# Fitting a nanobody to ribosomal protein bS20

The target, bacterial small ribosomal subunit protein bS20: MARRHKSAMKRMRQEQKRHLRNVSVKSSLKTFAKHVERFVDQKDVSHAETMLRKAMSAFDKAAGKGIIHPNKAARKKAALSRKVHALQRGA

The starting nanobody: QVQLQESGGGLVQPGGSLRLSCIASGRTLSLPVTGWFRQVPGKERTFVSGINWRSGNTYYVNSVKGRFTISRDRAKNTVYLQMNSLKPEDTAVYYCAALDKVTSELYWGQGTQVTVSS

The predicted pose of the binder on its target:
């Protein structure tokens, strides 16, 4: 019981850490998205473009680490890209 | 070096409400996320809800969305879990947890019992 529980306990602690770490990463993705949207609302093309590049890199990294599904990352990146593109056309 | 202390557990009827508190003390500067886990005897602890300390962004498992609300009070170094519409399956020991981003140390409180019974 003790030796099997020791290995199982280590796996459980790693999973618990992963959950909290993933919450932290997901929070930063929301912040990146909010910043892109804020610059779009302000009609600030230059900062919107710069922040979009940073956001897309962050979504790609999170998807590569398995924190979010690649399809979700693709949908989020596409949505933000459309908003910045619309600003560039209609600014 | 980080201490977490839960309170607010108890016995409540189905449909009732409880508010759990988690007070953090010690070296809390590198704890970006605080969360709640729960454990039923004989099973592993499972994630319930989390909050980013600085941004206030919140996360919930599907089984508690719409019923549980996590919040924080930065002045009191306290995280709350408001639990409404409680069900018998919510019965568990609830633990507050925090992960130190720098050291990767996982801190736990002592747990508080929540019992939902007719």
């Amino acid at each position: 019981m003790a030796r099997r529980h020791k290995s199982a306990m280590k796996r459980m602690r790693q999973e618990q850490k992963r959950h909290l770490r993933n919450v932290s990463v997901k929070s930063s993705l929301k912040t990146f998205a909010k910043h892109v949207e804020r610059f779009v609302d302000q009609k600030d093309v230059s900062h919107a473009e710069t922040m979009l590049r940073k956001a897309m890199s962050a979504f790609d990294k999170a998807a590569g680490k398995g924190i979010i599904h690649p399809n979700k990352a693709a949908r989020k990146k596409a949505a933000l890209s459309r908003k910045v593109h619309a600003l560039q056309r209609g600014a | 070096q980080v201490q977490l202390q839960e309170s607010g557990g108890g016995l409540v009827q189905p449909g009732g409400s409880l508010r759990l508190s988690c007070i953090a003390s010690g070296r809390t500067l590198s704890l970006p996320v605080t969360g709640w886990f729960r454990q039923v005897p004989g099973k592993e602890r499972t994630f319930v809800s989390g909050i980013n300390w600085r941004s206030g962004n919140t996360y919930y498992v599907n089984s508690v969305k719409g019923r549980f609300t996590i919040s924080r009070d930065r002045a009191k170094n306290t995280v709350y879990l408001q639990m409404n519409s409680l069900k018998p399956e919510d019965t568990a020991v609830y633990y507050c947890a925090a992960l130190d981003k720098v050291t990767s140390e996982l801190y736990w409180g002592q747990g508080t019992q929540v019992t939902v019974s007719s």

The site is a helical stretch of the target from about Met12 to Thr31, where Leu20 and Val23 lie among polar and basic residues. The nanobody meets it with all three CDR loops and several framework side chains. Nothing here is measured: the structures are predicted, and each binding label is computed from their interfaces.

Numbering is sequential along each chain, without an antibody scheme. Each candidate carries swaps in the binder and is compared with the incumbent, the best design so far.

## CDR2 and its neighbouring loops

The first candidate makes Thr58Ile and Tyr59Arg in CDR2. Thr58 grazes target Lys30, while Tyr59 lies against target Val23, Lys26, Ser27 and Lys30 and hydrogen-bonds to the helix backbone. The pair is classified as reducing predicted affinity. No reliable pose emerges, though arginine seems an awkward neighbour for lysines.

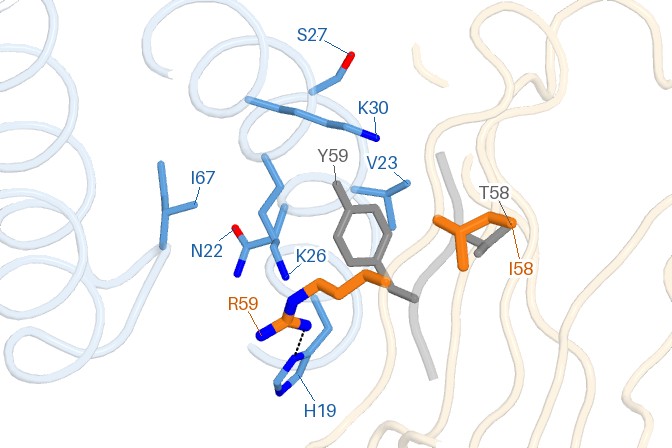
Tyr59Arg and Thr58Ile near target Val23, Lys26, Ser27 and Lys30, with old side chains gray, new ones orange and target residues blue. These views use one predicted model apiece and draw its polar contacts as dashes; only those that persist from model to model count as bonds in the text.

Leu106Trp enlarges a CDR3 residue resting on target Gln16 and Lys17. Carrying it, the binder is greatly impaired in predicted binding. The complex cannot be modelled with confidence, so crowding by the indole is only a guess.

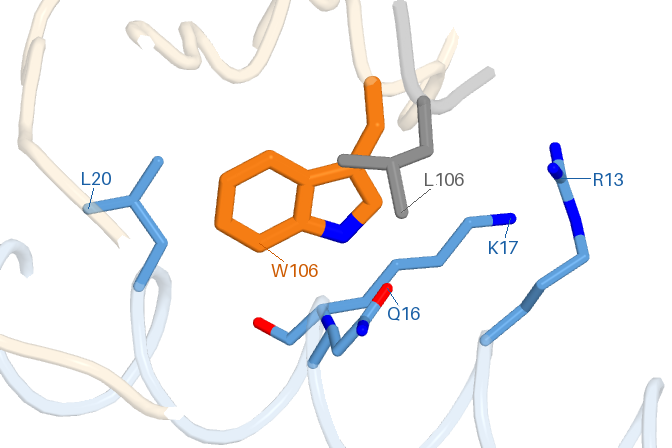
Leu106Trp beside target Arg13, Gln16, Lys17 and Leu20.

Asn52Leu and Asn57Asp replace CDR2 amides that hydrogen-bond to target Ser27; Asn57 also reaches Lys30 and Lys34. Predicted affinity is essentially unaltered. Leu52 lies against target Val23, Ser24 and Ser27, while Asp57 holds only Ser27, so new packing may offset lost contacts.

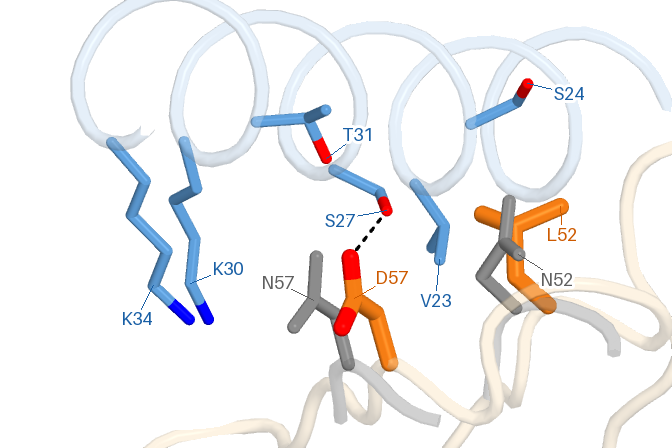
Asn52Leu and Asn57Asp around target Ser24, Ser27 and Lys30.

Pro32Ala changes a CDR1 residue with no steady partner, and Ser55Val removes a CDR2 hydroxyl bonded to target Ser27. Together they weaken modelled binding. With no trustworthy pose, neither can be singled out.

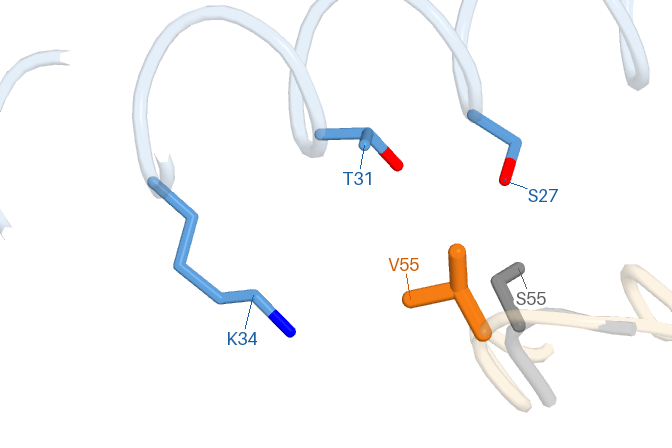
Ser55Val near target Ser27, Thr31 and Lys34.

Tyr59Arg returns with Leu99Phe, replacing the ring beside target Val23 and Lys26 and the CDR3 leucine on Lys17, Leu20 and Arg21. This variant is predicted to be the weaker binder, and its pose is uncertain. Both Arg59 candidates fall short, which casts suspicion on that swap without isolating it.

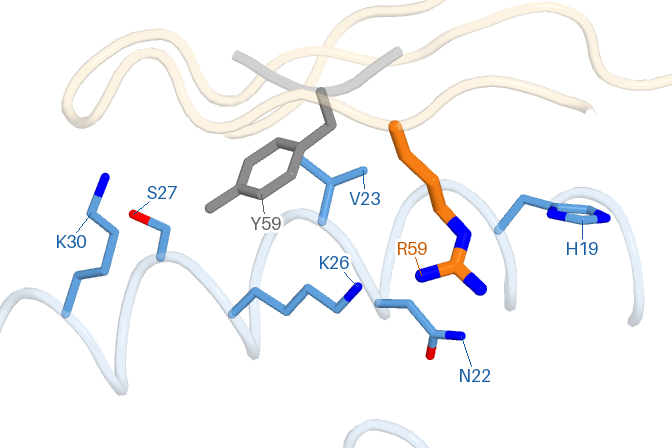
Tyr59Arg facing target Val23, Lys26, Ser27 and Lys30.

Asn52Asp puts a charge on a residue that touches and hydrogen-bonds to target Ser27. It is classified as enhancing predicted affinity and enters the incumbent. Its contacts are unchanged, so the likely benefit is longer-range attraction to a basic target.

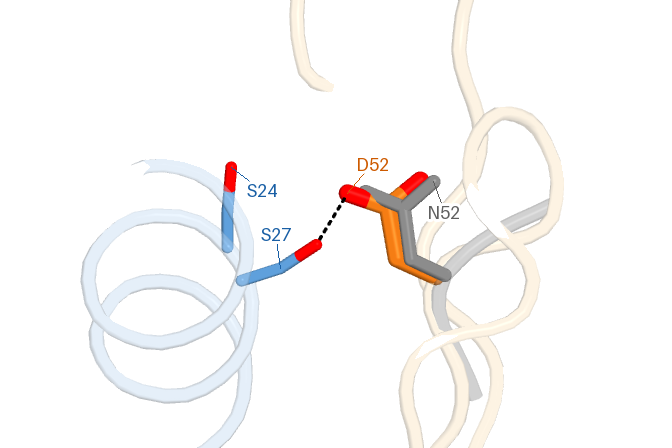
Asn52Asp beside target Ser24 and Ser27.

Ser55Tyr sets a ring where serine bonds to target Ser27. With it, predicted binding is impaired. Tyr55 leans on target Ser28 and Thr31 instead, while binder Asn57 loses its bond to Lys34 and Tyr59 its contact with Lys30. The ring may unsettle the loop.

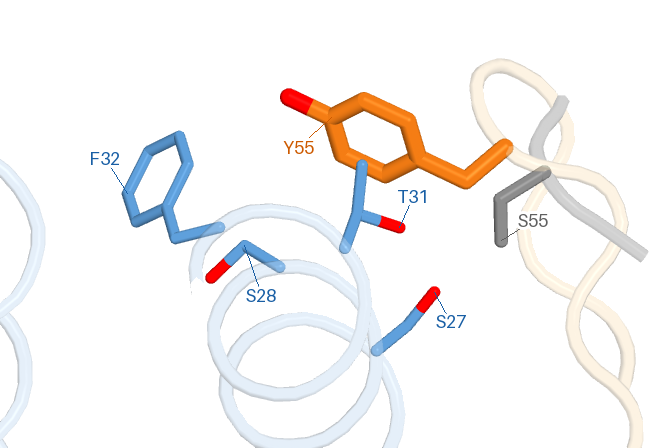
Ser55Tyr near target Ser27, Ser28 and Thr31.

## CDR1 and the middle of the helix

Pro32Leu and Val33Ala alter adjacent residues: the proline has no regular partner, and the valine touches target Leu20, Val23 and Ser24. Predicted affinity improves, and both are carried forward. Leu32 takes over Ser24, Ala33 keeps Leu20 and Val23, and binder Leu106 gains contact with Gln16. Shifting bulk along the loop may seat the helix better, despite hydrogen bonds lost elsewhere.

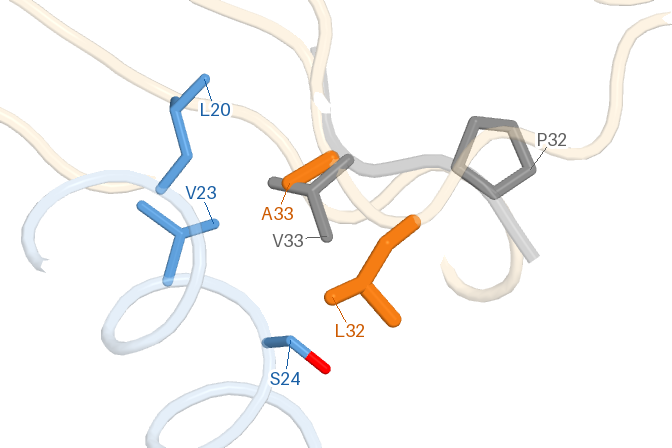
Pro32Leu and Val33Ala against target Leu20, Val23 and Ser24.

Leu32Lys changes the new partner of target Ser24, and Ile51Val trims a CDR2 residue that brushes Val23. They leave modelled binding about as it is. Lys32 still touches Ser24, suggesting that its hydrocarbon stem can stand in for leucine.

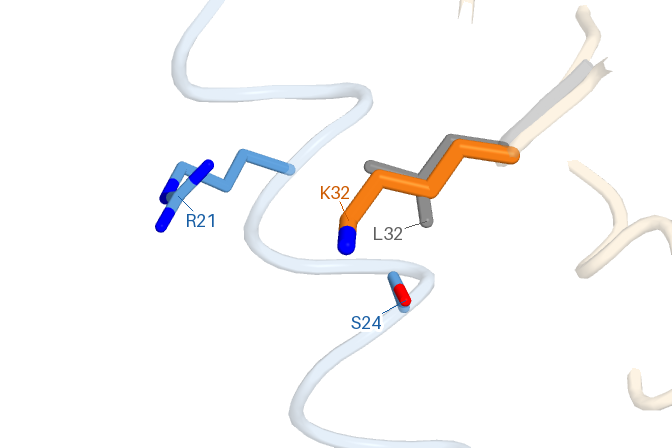
Leu32Lys near target Arg21 and Ser24.

## The flanks at Lys17 and Ser27

Ser104Trp and Leu106Ser rearrange CDR3, where the Ser104 backbone bonds to target Lys17 and Leu106 covers Gln16 and Lys17. The variant is expected to bind more weakly. Trp104 keeps the bond and adds packing against Lys17 and Arg21, but Ser106 hardly reaches Lys17. Losing the leucine may outweigh the gain.

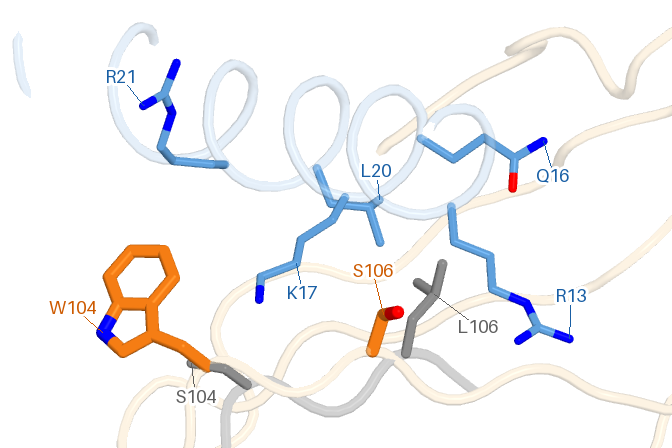
Ser104Trp and Leu106Ser around target Gln16, Lys17 and Arg21.

Ser55Leu removes the hydroxyl bonded to target Ser27, and Ala97Gly removes a CDR3 methyl at the edge of Leu20. The predicted classification is affinity-neutral. Leu55 rests against Ser27, and CDR3 gains hydrogen bonds to target Arg13 and Arg21, so the serine's bond appears replaceable.

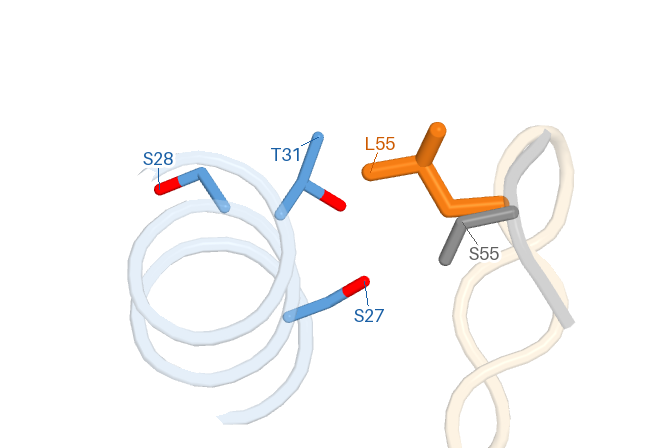
Ser55Leu beside target Ser27, Ser28 and Thr31.

Asn57Asp and Ser104Asp add acids at both flanks, where Asn57 meets target Ser27 and Lys30 and Ser104 bonds to Lys17. Carrying them, the binder improves in predicted binding and becomes the incumbent. Asp57 keeps Ser27 but leaves Lys30; Asp104 retains its backbone bond and forms salt bridges with Lys17 and Arg21. Charge pairing is a plausible cause, though neither swap is tested alone.

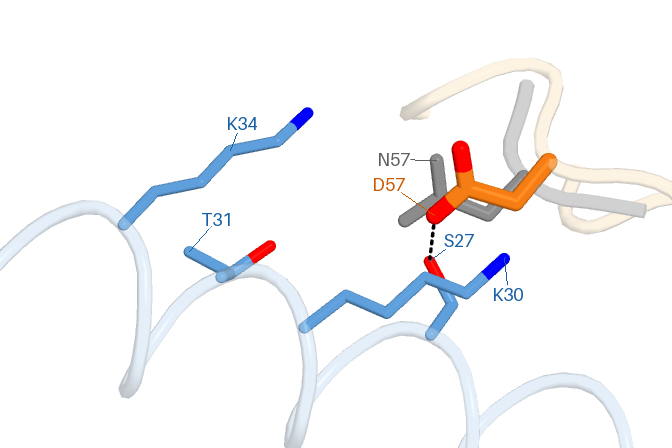
Asn57Asp near target Ser27, Lys30 and Lys34.

## Around target Leu20

Gly35Ser adds a side chain to a CDR1 position that only skims target Leu20. Predicted affinity is severely compromised. Ser35 now presses on Leu20, and binder Leu32 and Asp52 gain contacts with Arg21 and Ser24. Added contacts do not explain the loss; perhaps a hydroxyl sits poorly against leucine, or the fold needs glycine here.

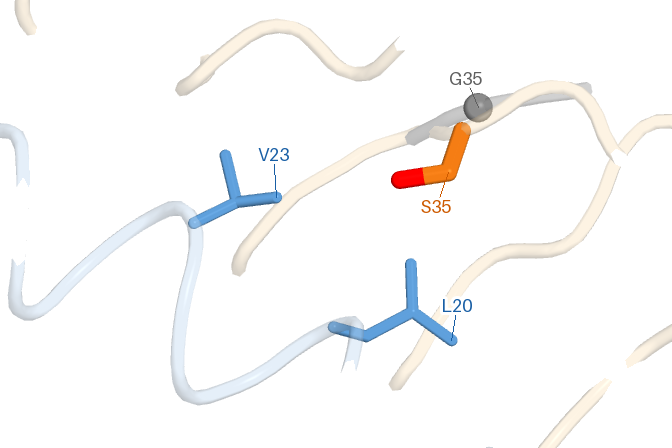
Gly35Ser beside target Leu20 and Val23.

Ala33Val restores the original residue over target Leu20 and Val23, while Leu99Gln makes a partner of Leu20 and Arg21 polar. The pair greatly weakens modelled binding. Val33 regains Ser24, Gln99 touches only Leu20, and binder Asp104 loses both its backbone bond and its salt bridge to Lys17. Leu99 may help position CDR3, although the valine could share the blame.

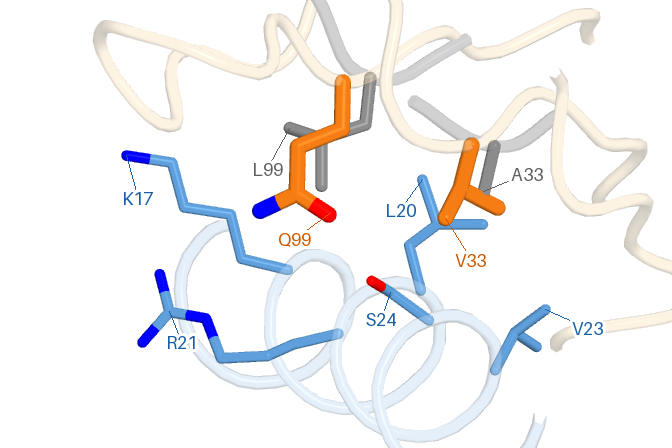
Ala33Val and Leu99Gln around target Leu20, Arg21 and Val23.

## Around target Ser27

Asp52Tyr and Asp57Tyr replace acids that hydrogen-bond to target Ser27. This variant is predicted to be much the weaker binder. The rings spread along the helix from Val23 to Lys30, but those hydrogen bonds vanish, and binder Ala33 and Phe37 lose Val23 and Leu20 respectively. Broader packing apparently cannot repay the lost charge and altered fit.

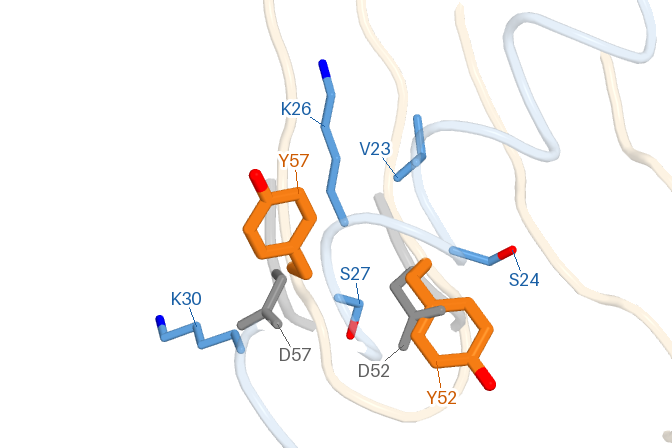
Asp52Tyr and Asp57Tyr along target Val23, Ser24, Lys26, Ser27 and Lys30.

Ser55Thr adds a methyl beside the hydroxyl bonded to target Ser27, and Thr58Ala shortens a residue now without a steady partner. The pair is classified as enhancing predicted affinity, and both join the incumbent. Thr55 keeps the bond, Ala58 stays clear of the target, and binder Asp52 loses its own bond to Ser27. The contacts leave this gain unexplained.

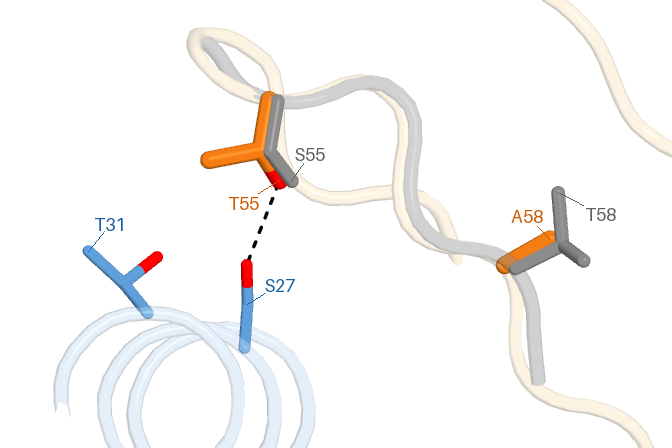
Ser55Thr and Thr58Ala near target Ser27 and Thr31.

Asp52Phe and Asp57Ile put hydrophobic groups where both acids touch target Ser27 and Asp57 bonds to it. With them, predicted binding is greatly impaired. Phe52 covers Ser24 and Ser27, and Ile57 covers Ser27 and Lys30, but binder Tyr59 loses its bond to the Ser27 backbone. As with the tyrosines, removing both charges probably costs more than packing returns.

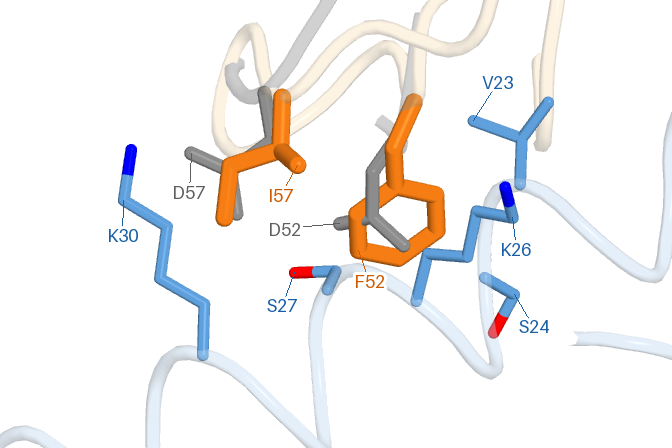
Asp52Phe and Asp57Ile beside target Ser24, Ser27 and Lys30.

## What the target wants

The best design carries Pro32Leu, Val33Ala, Asn52Asp, Ser55Thr, Asn57Asp, Thr58Ala and Ser104Asp. Its interface is confidently modelled, and it is predicted to bind far better than the start.

Its sequence: QVQLQESGGGLVQPGGSLRLSCIASGRTLSLLATGWFRQVPGKERTFVSGIDWRTGDAYYVNSVKGRFTISRDRAKNTVYLQMNSLKPEDTAVYYCAALDKVTDELYWGQGTQVTVSS

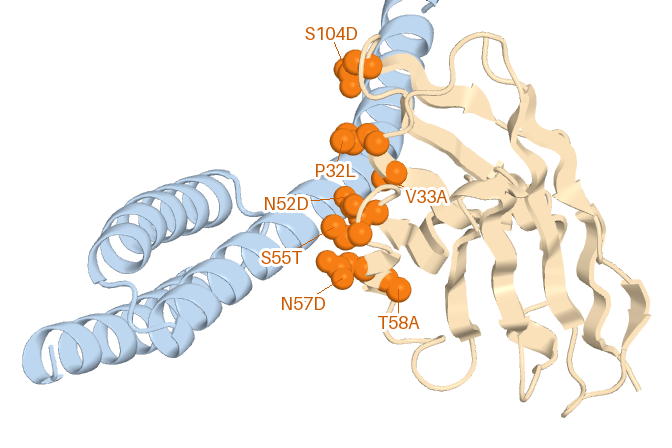
The whole final complex, with the target pale blue, the binder pale orange and side chains that differ from the start as orange spheres.

The predictions favor a close-fitting nonpolar centre with acidic flanks. Around target Leu20 and Val23, that means binder Ala33, Gly35 and Leu99, with a longer side chain at 32 reaching Ser24. Near target Ser27 they favor Asp52, Asp57, a compact Thr55 and the Tyr59 ring. Toward target Gln16 and Lys17 they favor Leu106 and a salt-bridging Asp104. Framework Phe37, Glu44, Phe47 and Trp108 also meet the helix, but their alternatives are untested.

The predictions disfavor serine at binder position 35, tyrosine at 55, tryptophan at 106, and bulky uncharged residues at both 52 and 57. Arg59, Ser106, and phenylalanine or glutamine at 99 are suspect, though seen only in paired swaps. On this helix, matching charge and size appears to matter more than adding contacts.